User: The target is a reverse transcriptase/retrotransposon-derived protein from Eumetazoa containing an RNase H-like domain. What is its binding site like, and how does this 63-residue minibinder sit there?

Target sequence: MGHVLSGRGIGPADVKVKAVVEAREPRTSAEVRSFLGLVNYSARFISDLATISAPLRALTRKDATFTWGKDEQRSFDELKRRLANAETLGYYDKSALTKVIADASPVGLGAVLIQEQNGEMRIISYASRSLSDTERRYSQTEKRL

Starting binder: PSDPELLLKAAHAYRTAAFENLVRASRQGRGLPLEVTPEEMEQLAVMTDDEAVEWFRRKIRAQ

Predicted starting complex, target first:
Amino acid sequence: MGHVLSGRGIGPADVKVKAVVEAREPRTSAEVRSFLGLVNYSARFISDLATISAPLRALTRKDATFTWGKDEQRSFDELKRRLANAETLGYYDKSALTKVIADASPVGLGAVLIQEQNGEMRIISYASRSLSDTERRYSQTEKRL
Amino acid sequence: PSDPELLLKAAHAYRTAAFENLVRASRQGRGLPLEVTPEEMEQLAVMTDDEAVEWFRRKIRAQ
Repeated sequence: MGHVLSGRGIGPADVKVKAVVEAREPRTSAEVRSFLGLVNYSARFISDLATISAPLRALTRKDATFTWGKDEQRSFDELKRRLANAETLGYYDKSALTKVIADASPVGLGAVLIQEQNGEMRIISYASRSLSDTERRYSQTEKRL
Repeated sequence: PSDPELLLKAAHAYRTAAFENLVRASRQGRGLPLEVTPEEMEQLAVMTDDEAVEWFRRKIRAQ
């Protein structure tokens, strides 16, 4: 049980949120990887995770030079903010219609899964992934058209 | 699979199947919605990842 269960739904564990919010700025690629691991534990509560985290993930590449500028700082701060403000998700209802709303950015794909439960629209989960290099090239070509 | 795993499987398969359509829709500032019935979710639960992607490709084409 790495998450908090309640009558209204499921939320990220306070200890996991605190670990992310209180983390100091990474100074190495290994520390960035560790920070992203903490964030990914709670990934279902974070909209657009792949897009927001892209500058940090770039620092973890084998050949990357570690450089911490404004894009990296913005990514780091936004991930903290998203987890600190994470809303409780609804429990999945196996008998209900599930709406999947997906979108794309130049660097990532996001989705939100939603169900109507007792007359209320509830977010059940977020999902996110990075674009591959091939997908990134396709996305840039499509933007010109 | 557990409920969280099934939800992620469905989301990943849909996004993979819909990638080109998602790129086009995102230029208009919109997500691309799709409705999945309880029966369809049960079908997805027993599919491989590749089967789920192809299933969503067929569903998208049928719209």

Expert: The site is a set of strands bordered by helices and loops. The binder's first helix lies across it, reaching from target Y92 and L113 to Y138 and E142. A short binder strand pairs with the backbone of target T98, V100 and A102, and a second helix meets the loop around target S95. All structures here are computed rather than measured, as is every verdict on whether an edit helps, hurts or leaves binding alone.

User: Call the best binder so far the template, and compare each mutant with it. What does H to L at position 12 do?

Expert: It is predicted to weaken binding greatly. In the first helix, histidine only grazes target S128, while leucine rests against A127 and S128. Elsewhere, binder P33 gains contacts, but binder D3 loses its salt bridge to target K94, and binder S26 and R27 lose some packing. The closer local fit may come at the expense of both ends of the helix.

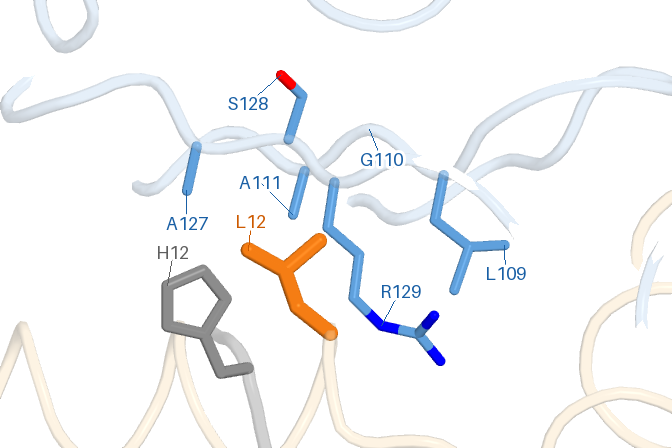
H to L at position 12 near target A127 and S128, with the old side chain gray, the new one orange and target residues blue. Only one of the repeated predictions is pictured each time, with dashes for its possible hydrogen bonds; a bond that most other predictions lack is treated as absent in the text.

User: What about V to L at position 36?

Expert: Predicted affinity increases, and this mutant becomes the template. Either residue joins the binder strand to target T98 through backbone hydrogen bonding. The salt bridge from binder D3 to target K94 disappears, as does binder E35's contact with target L97. Leucine may fill the space better, but the contacts do not explain the gain.

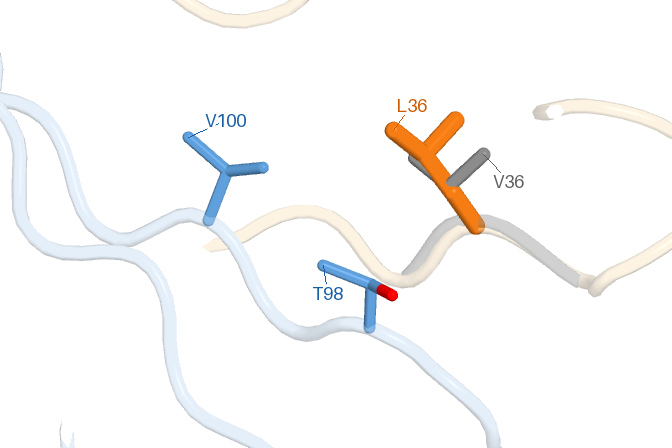
V to L at position 36, beside target T98 and V100.

User: And P to L at position 4 together with E to P at position 20?

Expert: The modelled interface improves, so both edits enter the template. These first-helix positions keep their partners, target R44 for position 4 and target Y138 for position 20. Binder R15 gains contact with target A111, while binder V23 leaves target S139. Leucine offers more nonpolar surface, and proline may suit an aromatic neighbor, but neither edit can be credited alone.

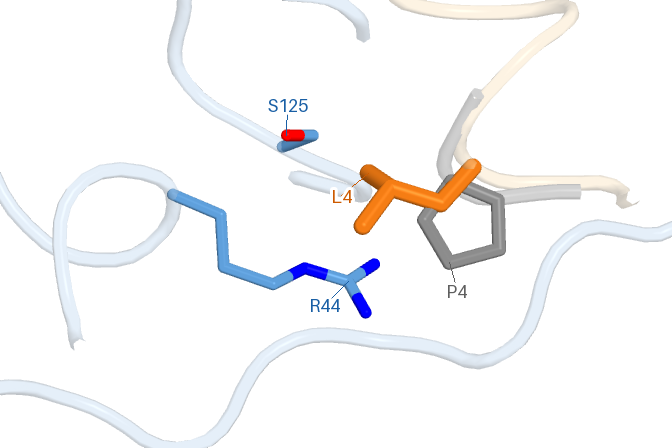
P to L at position 4, with target R44 and S125.

User: How does L to R at position 7 fare?

Expert: This mutant is far less likely to bind, by the model. Leucine in the first helix nestles against target Y92 and L113. Arginine keeps those neighbors and reaches target I124, but brings a positive charge into a hydrophobic patch near target R44. Repulsion and the cost of burying charge probably outweigh the extra reach.

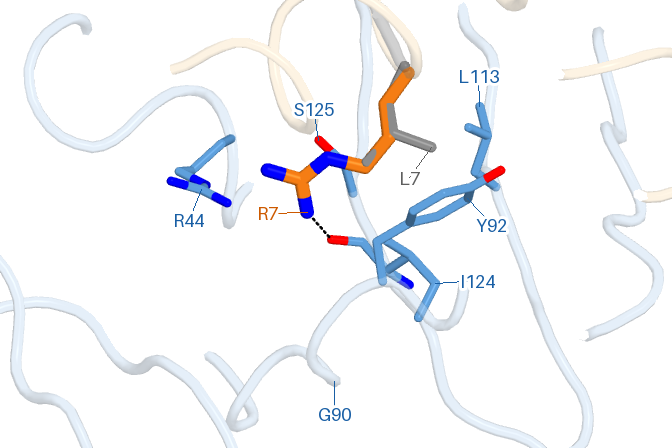
L to R at position 7, among target R44, Y92, L113 and I124.

User: What happens with Y to F at position 14 plus L to D at position 34?

Expert: Predicted affinity decreases sharply, and the binder cannot be placed reliably. In the template, Y14 on the first helix lies against target V100 and A102, while binder L34 pairs with the V100 backbone. Phenylalanine removes a hydroxyl, and aspartate puts a charged, poor strand former in the pairing segment. The latter seems more disruptive, but their effects are not separated.

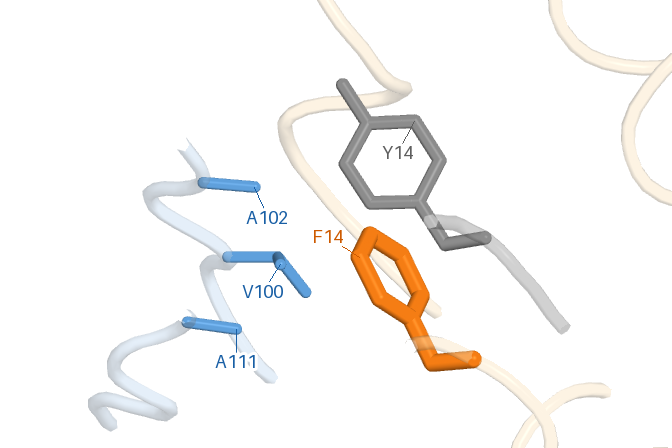
Y to F at position 14, near target V100, A102 and A111.

User: And D to T at position 3?

Expert: Predicted affinity is about the same, so the template keeps aspartate. Both residues touch target Y92 from the start of the first helix, suggesting that this contact needs no negative charge.

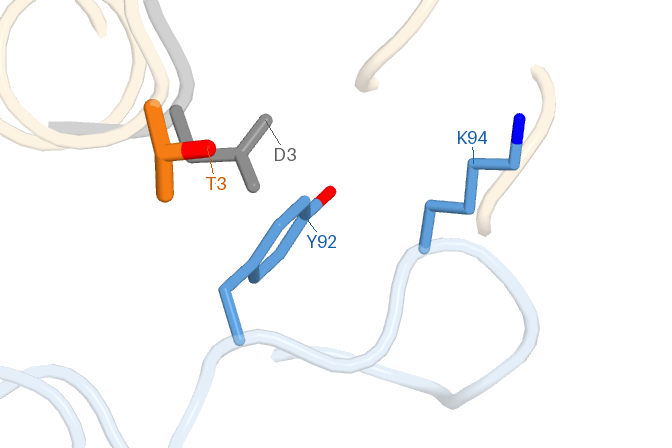
D to T at position 3, beside target Y92 and K94.

User: What does L to I at position 32 do?

Expert: It is predicted to leave binding essentially unchanged and is not adopted. Isoleucine preserves the strand's backbone pairing with target A102, as a similar hydrophobic residue might. Elsewhere, binder V23 and P33 gain contacts, while binder S26 loses its hydrogen bond to target A104.

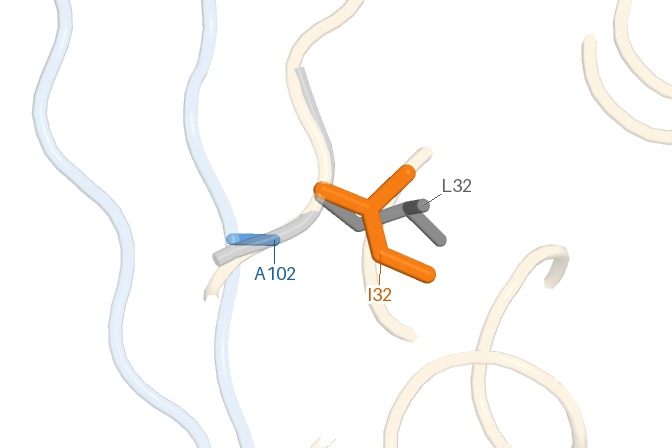
L to I at position 32, next to target A102.

User: How about G to P at position 31?

Expert: The modelled interface holds level, and glycine stays. This loop glycine skims target I101, A102 and D103, whereas proline's ring settles against I101. Binder V23 and P33 again gain contacts and S26 again loses its hydrogen bond, so the changes may cancel.

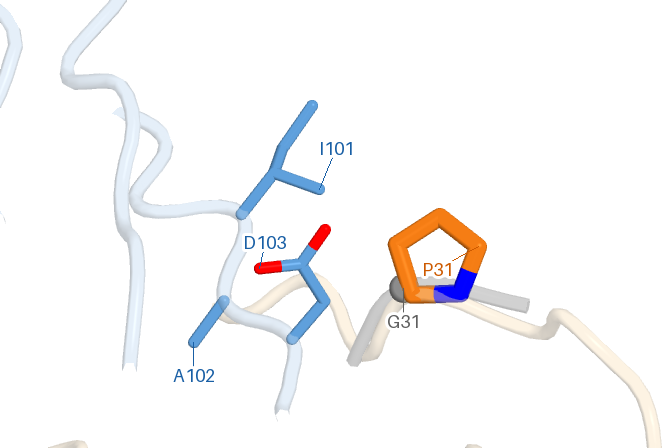
G to P at position 31, alongside target I101, A102 and D103.

User: What about P to Y at position 33 with P to F at position 38?

Expert: The pair is predicted to weaken binding severely, leaving no dependable model of the complex. Template P33, in the strand, only brushes target K99, V100 and I101. Binder P38 starts the second helix against target S95 and A96. Aromatic rings may crowd these places or sacrifice the rigidity of proline, and either edit could be responsible.

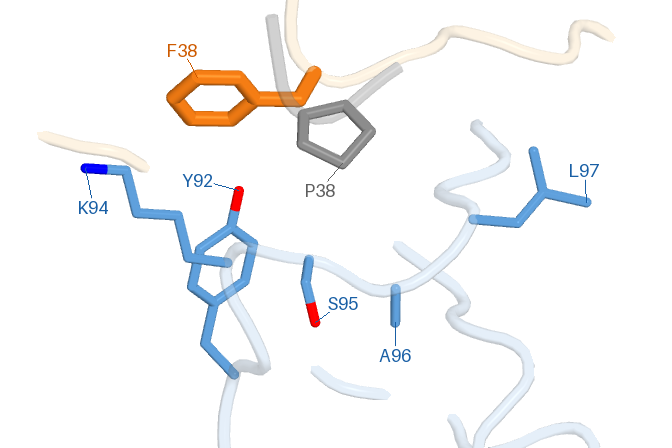
P to F at position 38, by the target loop containing S95 and A96.

User: And L to K at position 7?

Expert: Predicted affinity decreases. Like arginine, lysine retains leucine's contacts with target Y92 and L113 and adds I124, while placing its charge near target R44. Binder L4 also loses touch with that arginine. Both substitutions suggest that positive charge suits this patch poorly.

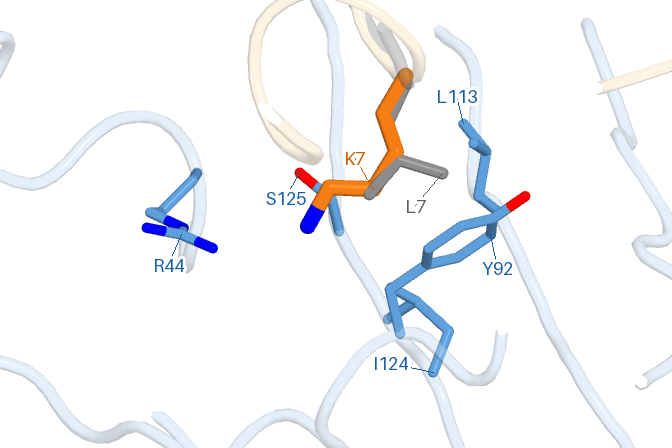
L to K at position 7, among target R44, Y92, L113 and I124.

User: What comes of A to F at position 11 and S to V at position 26?

Expert: By the model, this mutant is much less likely to bind, and its placement is uncertain. In the template's first helix, A11 lightly touches target A111, L113 and A127, and binder S26 hydrogen-bonds to the backbone of target A104. Phenylalanine may be too large for the gap, and valine lacks the bonding hydroxyl. The blame cannot be divided between them.

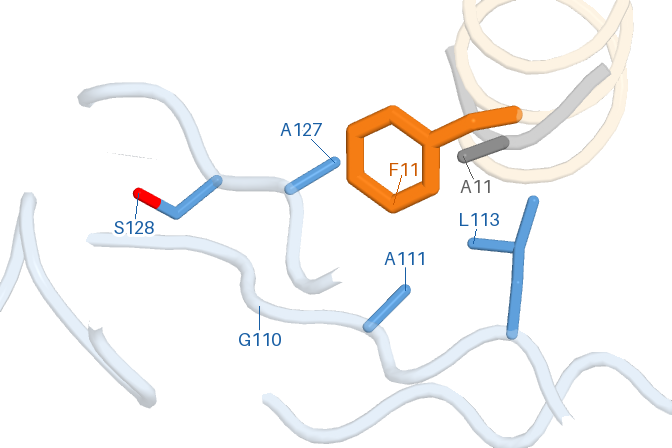
A to F at position 11, facing target A111, L113 and A127.

User: How does L to S at position 36 compare?

Expert: The modelled interface deteriorates. Backbone pairing with target T98 survives, but binder M41 loses contact with target Y92, even as binder L7 gains target I124. Since leucine outperforms both valine and serine, a larger hydrophobic side chain may help seat the strand and the following helix.

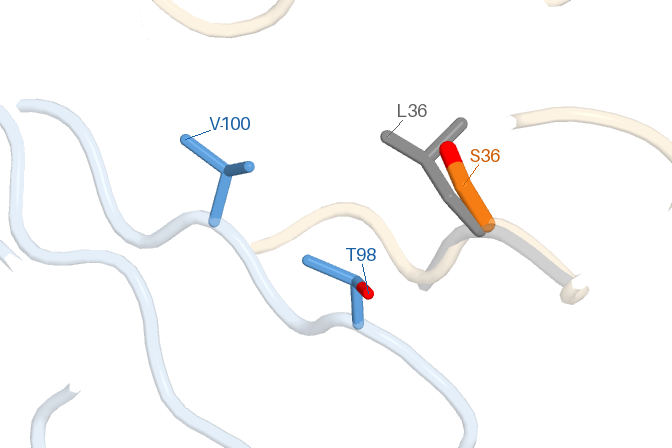
L to S at position 36, beside target T98 and V100.

User: What about P to H at position 38 combined with M to Y at position 41?

Expert: Predicted affinity decreases steeply, and no trustworthy bound arrangement emerges. In the template's second helix, P38 meets target S95 and A96, and binder M41 meets target Y92. Bulkier rings may fit poorly against this loop. Both mutants that replace P38 carry another edit, however, so its own importance remains unresolved.

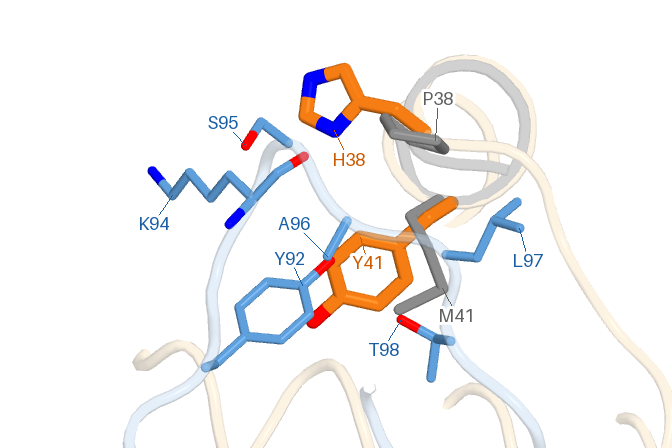
P to H at position 38 and M to Y at position 41, laid onto the earlier design's pose near target Y92, S95 and A96.

User: And R to N at position 27?

Expert: The mutant is about as likely to bind, by the model, and the template stands. At the end of the first helix, arginine forms a salt bridge with target E142, hydrogen-bonds to its backbone and leans on target K143. Asparagine scarcely reaches either residue. Those interactions apparently add little, perhaps because water competes for the charged groups.

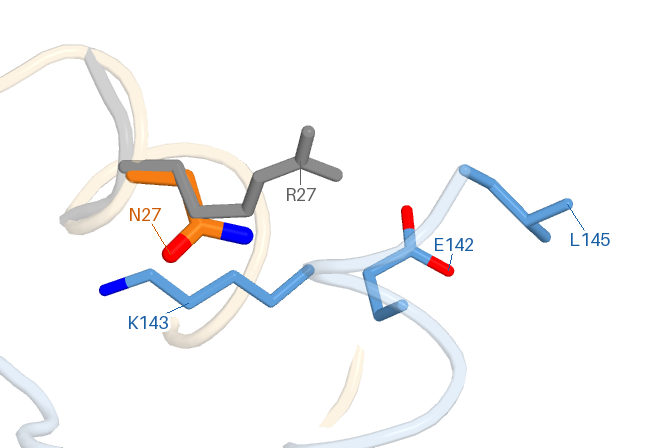
R to N at position 27, near target E142 and K143.

User: What does R to M at position 15 do?

Expert: It is predicted to strengthen binding, and the mutant becomes the template. Arginine, midway along the first helix, hydrogen-bonds to the backbone of target L109 but sits near the like charge of target R129. Methionine gives up that bond and contact with target A102, keeps L109, G110, A111 and A127, and adds S128. Binder L7, A11 and H12 also gain contacts with target I124, L113 and R129, respectively. A flexible, neutral side chain probably relieves repulsion and lets the helix settle on this largely nonpolar surface.

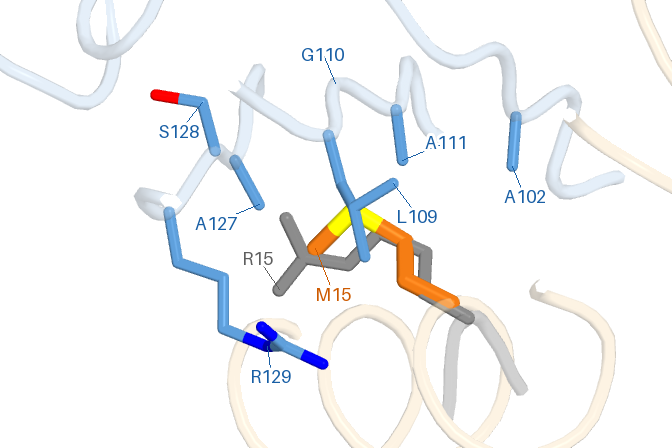
R to M at position 15, with target L109, A111, A127, S128 and R129.

User: How about E to L at position 35?

Expert: Predicted affinity holds steady, so glutamate remains. Both side chains lie along target K99 from the binder strand, which suggests that this contact does not depend on opposite charges.

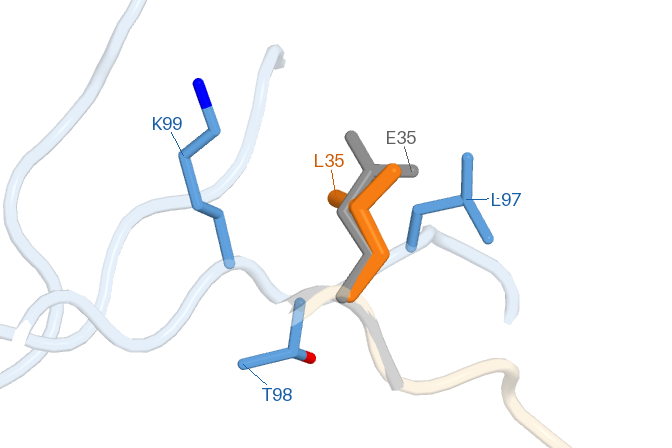
E to L at position 35, alongside target L97, T98 and K99.

User: And L to Q at position 8?

Expert: The modelled interface is comparable, and the template keeps leucine. This first-helix residue trades nonpolar contact with target A127 for hydrogen bonds to target S125 and the Y126 backbone. The new bonds may just repay the lost packing and the cost of shedding water.

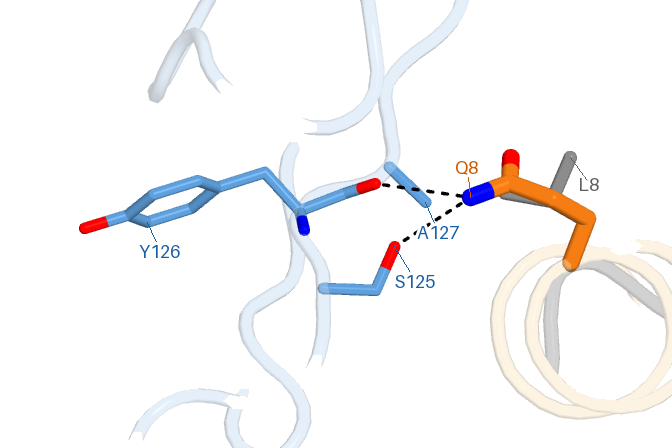
L to Q at position 8, near target S125, Y126 and A127.

User: What happens with P to E at position 33?

Expert: The edit is predicted to preserve binding and is not carried forward. Where proline hardly meets the target strand, glutamate contacts target K99 and I101 and forms a salt bridge with K99. Possibly offsetting this, binder H12 and L22 lose contacts with target R129 and D103, and binder S26 loses its hydrogen bond.

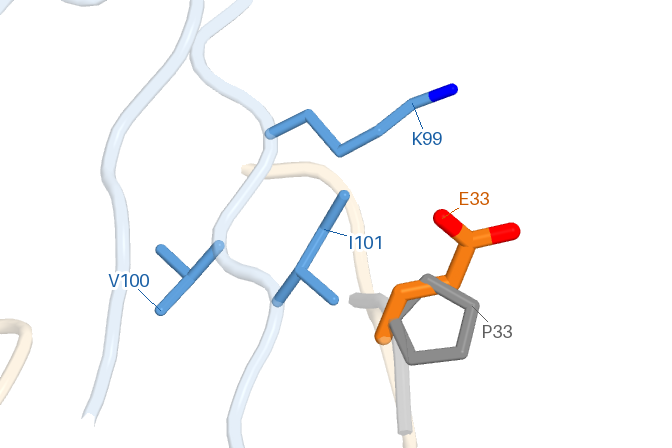
P to E at position 33, beside target K99, V100 and I101.

User: What about V to E at position 23?

Expert: Predicted affinity barely moves, so valine stays. From the first helix, valine touches target Y138 and E142. Glutamate keeps only Y138, while binder L22 gains contact with target A104. This part of the interface seems able to accommodate a charge.

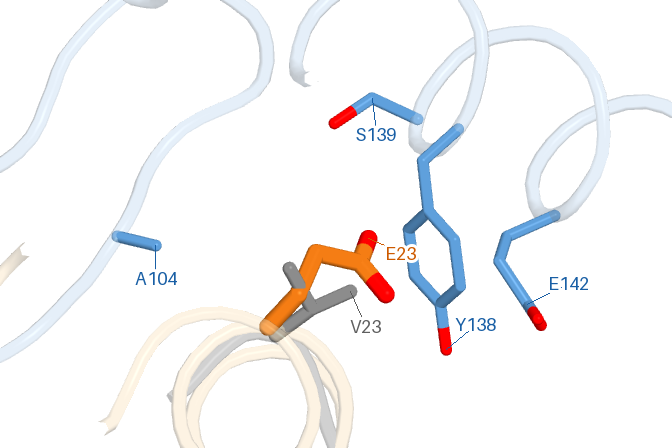
V to E at position 23, near target A104, Y138 and E142.

User: Which design is best overall, and what does this target want from a binder?

Expert: The best combines V to L at position 36, P to L at position 4, E to P at position 20 and R to M at position 15. By the model it is far more likely to bind than the starting design, and its interface is predicted with confidence.

Final binder: PSDLELLLKAAHAYMTAAFPNLVRASRQGRGLPLELTPEEMEQLAVMTDDEAVEWFRRKIRAQ

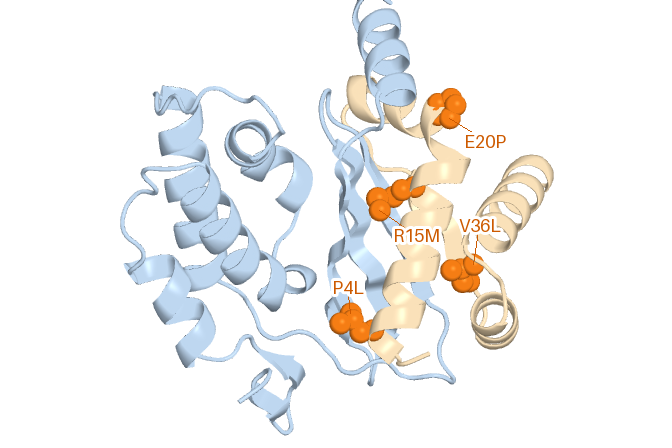
The whole final complex, with the target pale blue, the binder pale orange and side chains that differ from the start as orange spheres.

The predictions favor a largely nonpolar helix face laid across the target's strands. The clearest preferences are leucine at binder position 7, against target Y92, L113 and I124, and methionine at 15, against target L109, A111 and A127. Positive charge is best avoided at both, probably because target R44 and R129 are close. Binder L4 and P20 are favored as a pair. Binder F19 and L22 extend the contact toward target Y138 and D103, though no mutant tests them.

The modelled interface also rests on backbone pairing from binder positions 32, 34 and 36 to target A102, V100 and T98, with leucine preferred over valine or serine at 36. Paired edits give less certain grounds for keeping binder A11 small, L34 hydrophobic, and Y14, S26, P38 and M41 as they are. Every mutant with a new aromatic ring at 11, 33, 38 or 41 has much lower predicted affinity.

Binder positions 3, 8, 23, 27, 31, 32, 33 and 35 each tolerate the single edit tried, and added hydrogen bonds or a salt bridge there bring no net predicted gain. What the predictions favor most is well-fitted, uncharged side chains at 7, 15 and 36, with the strand pairing intact.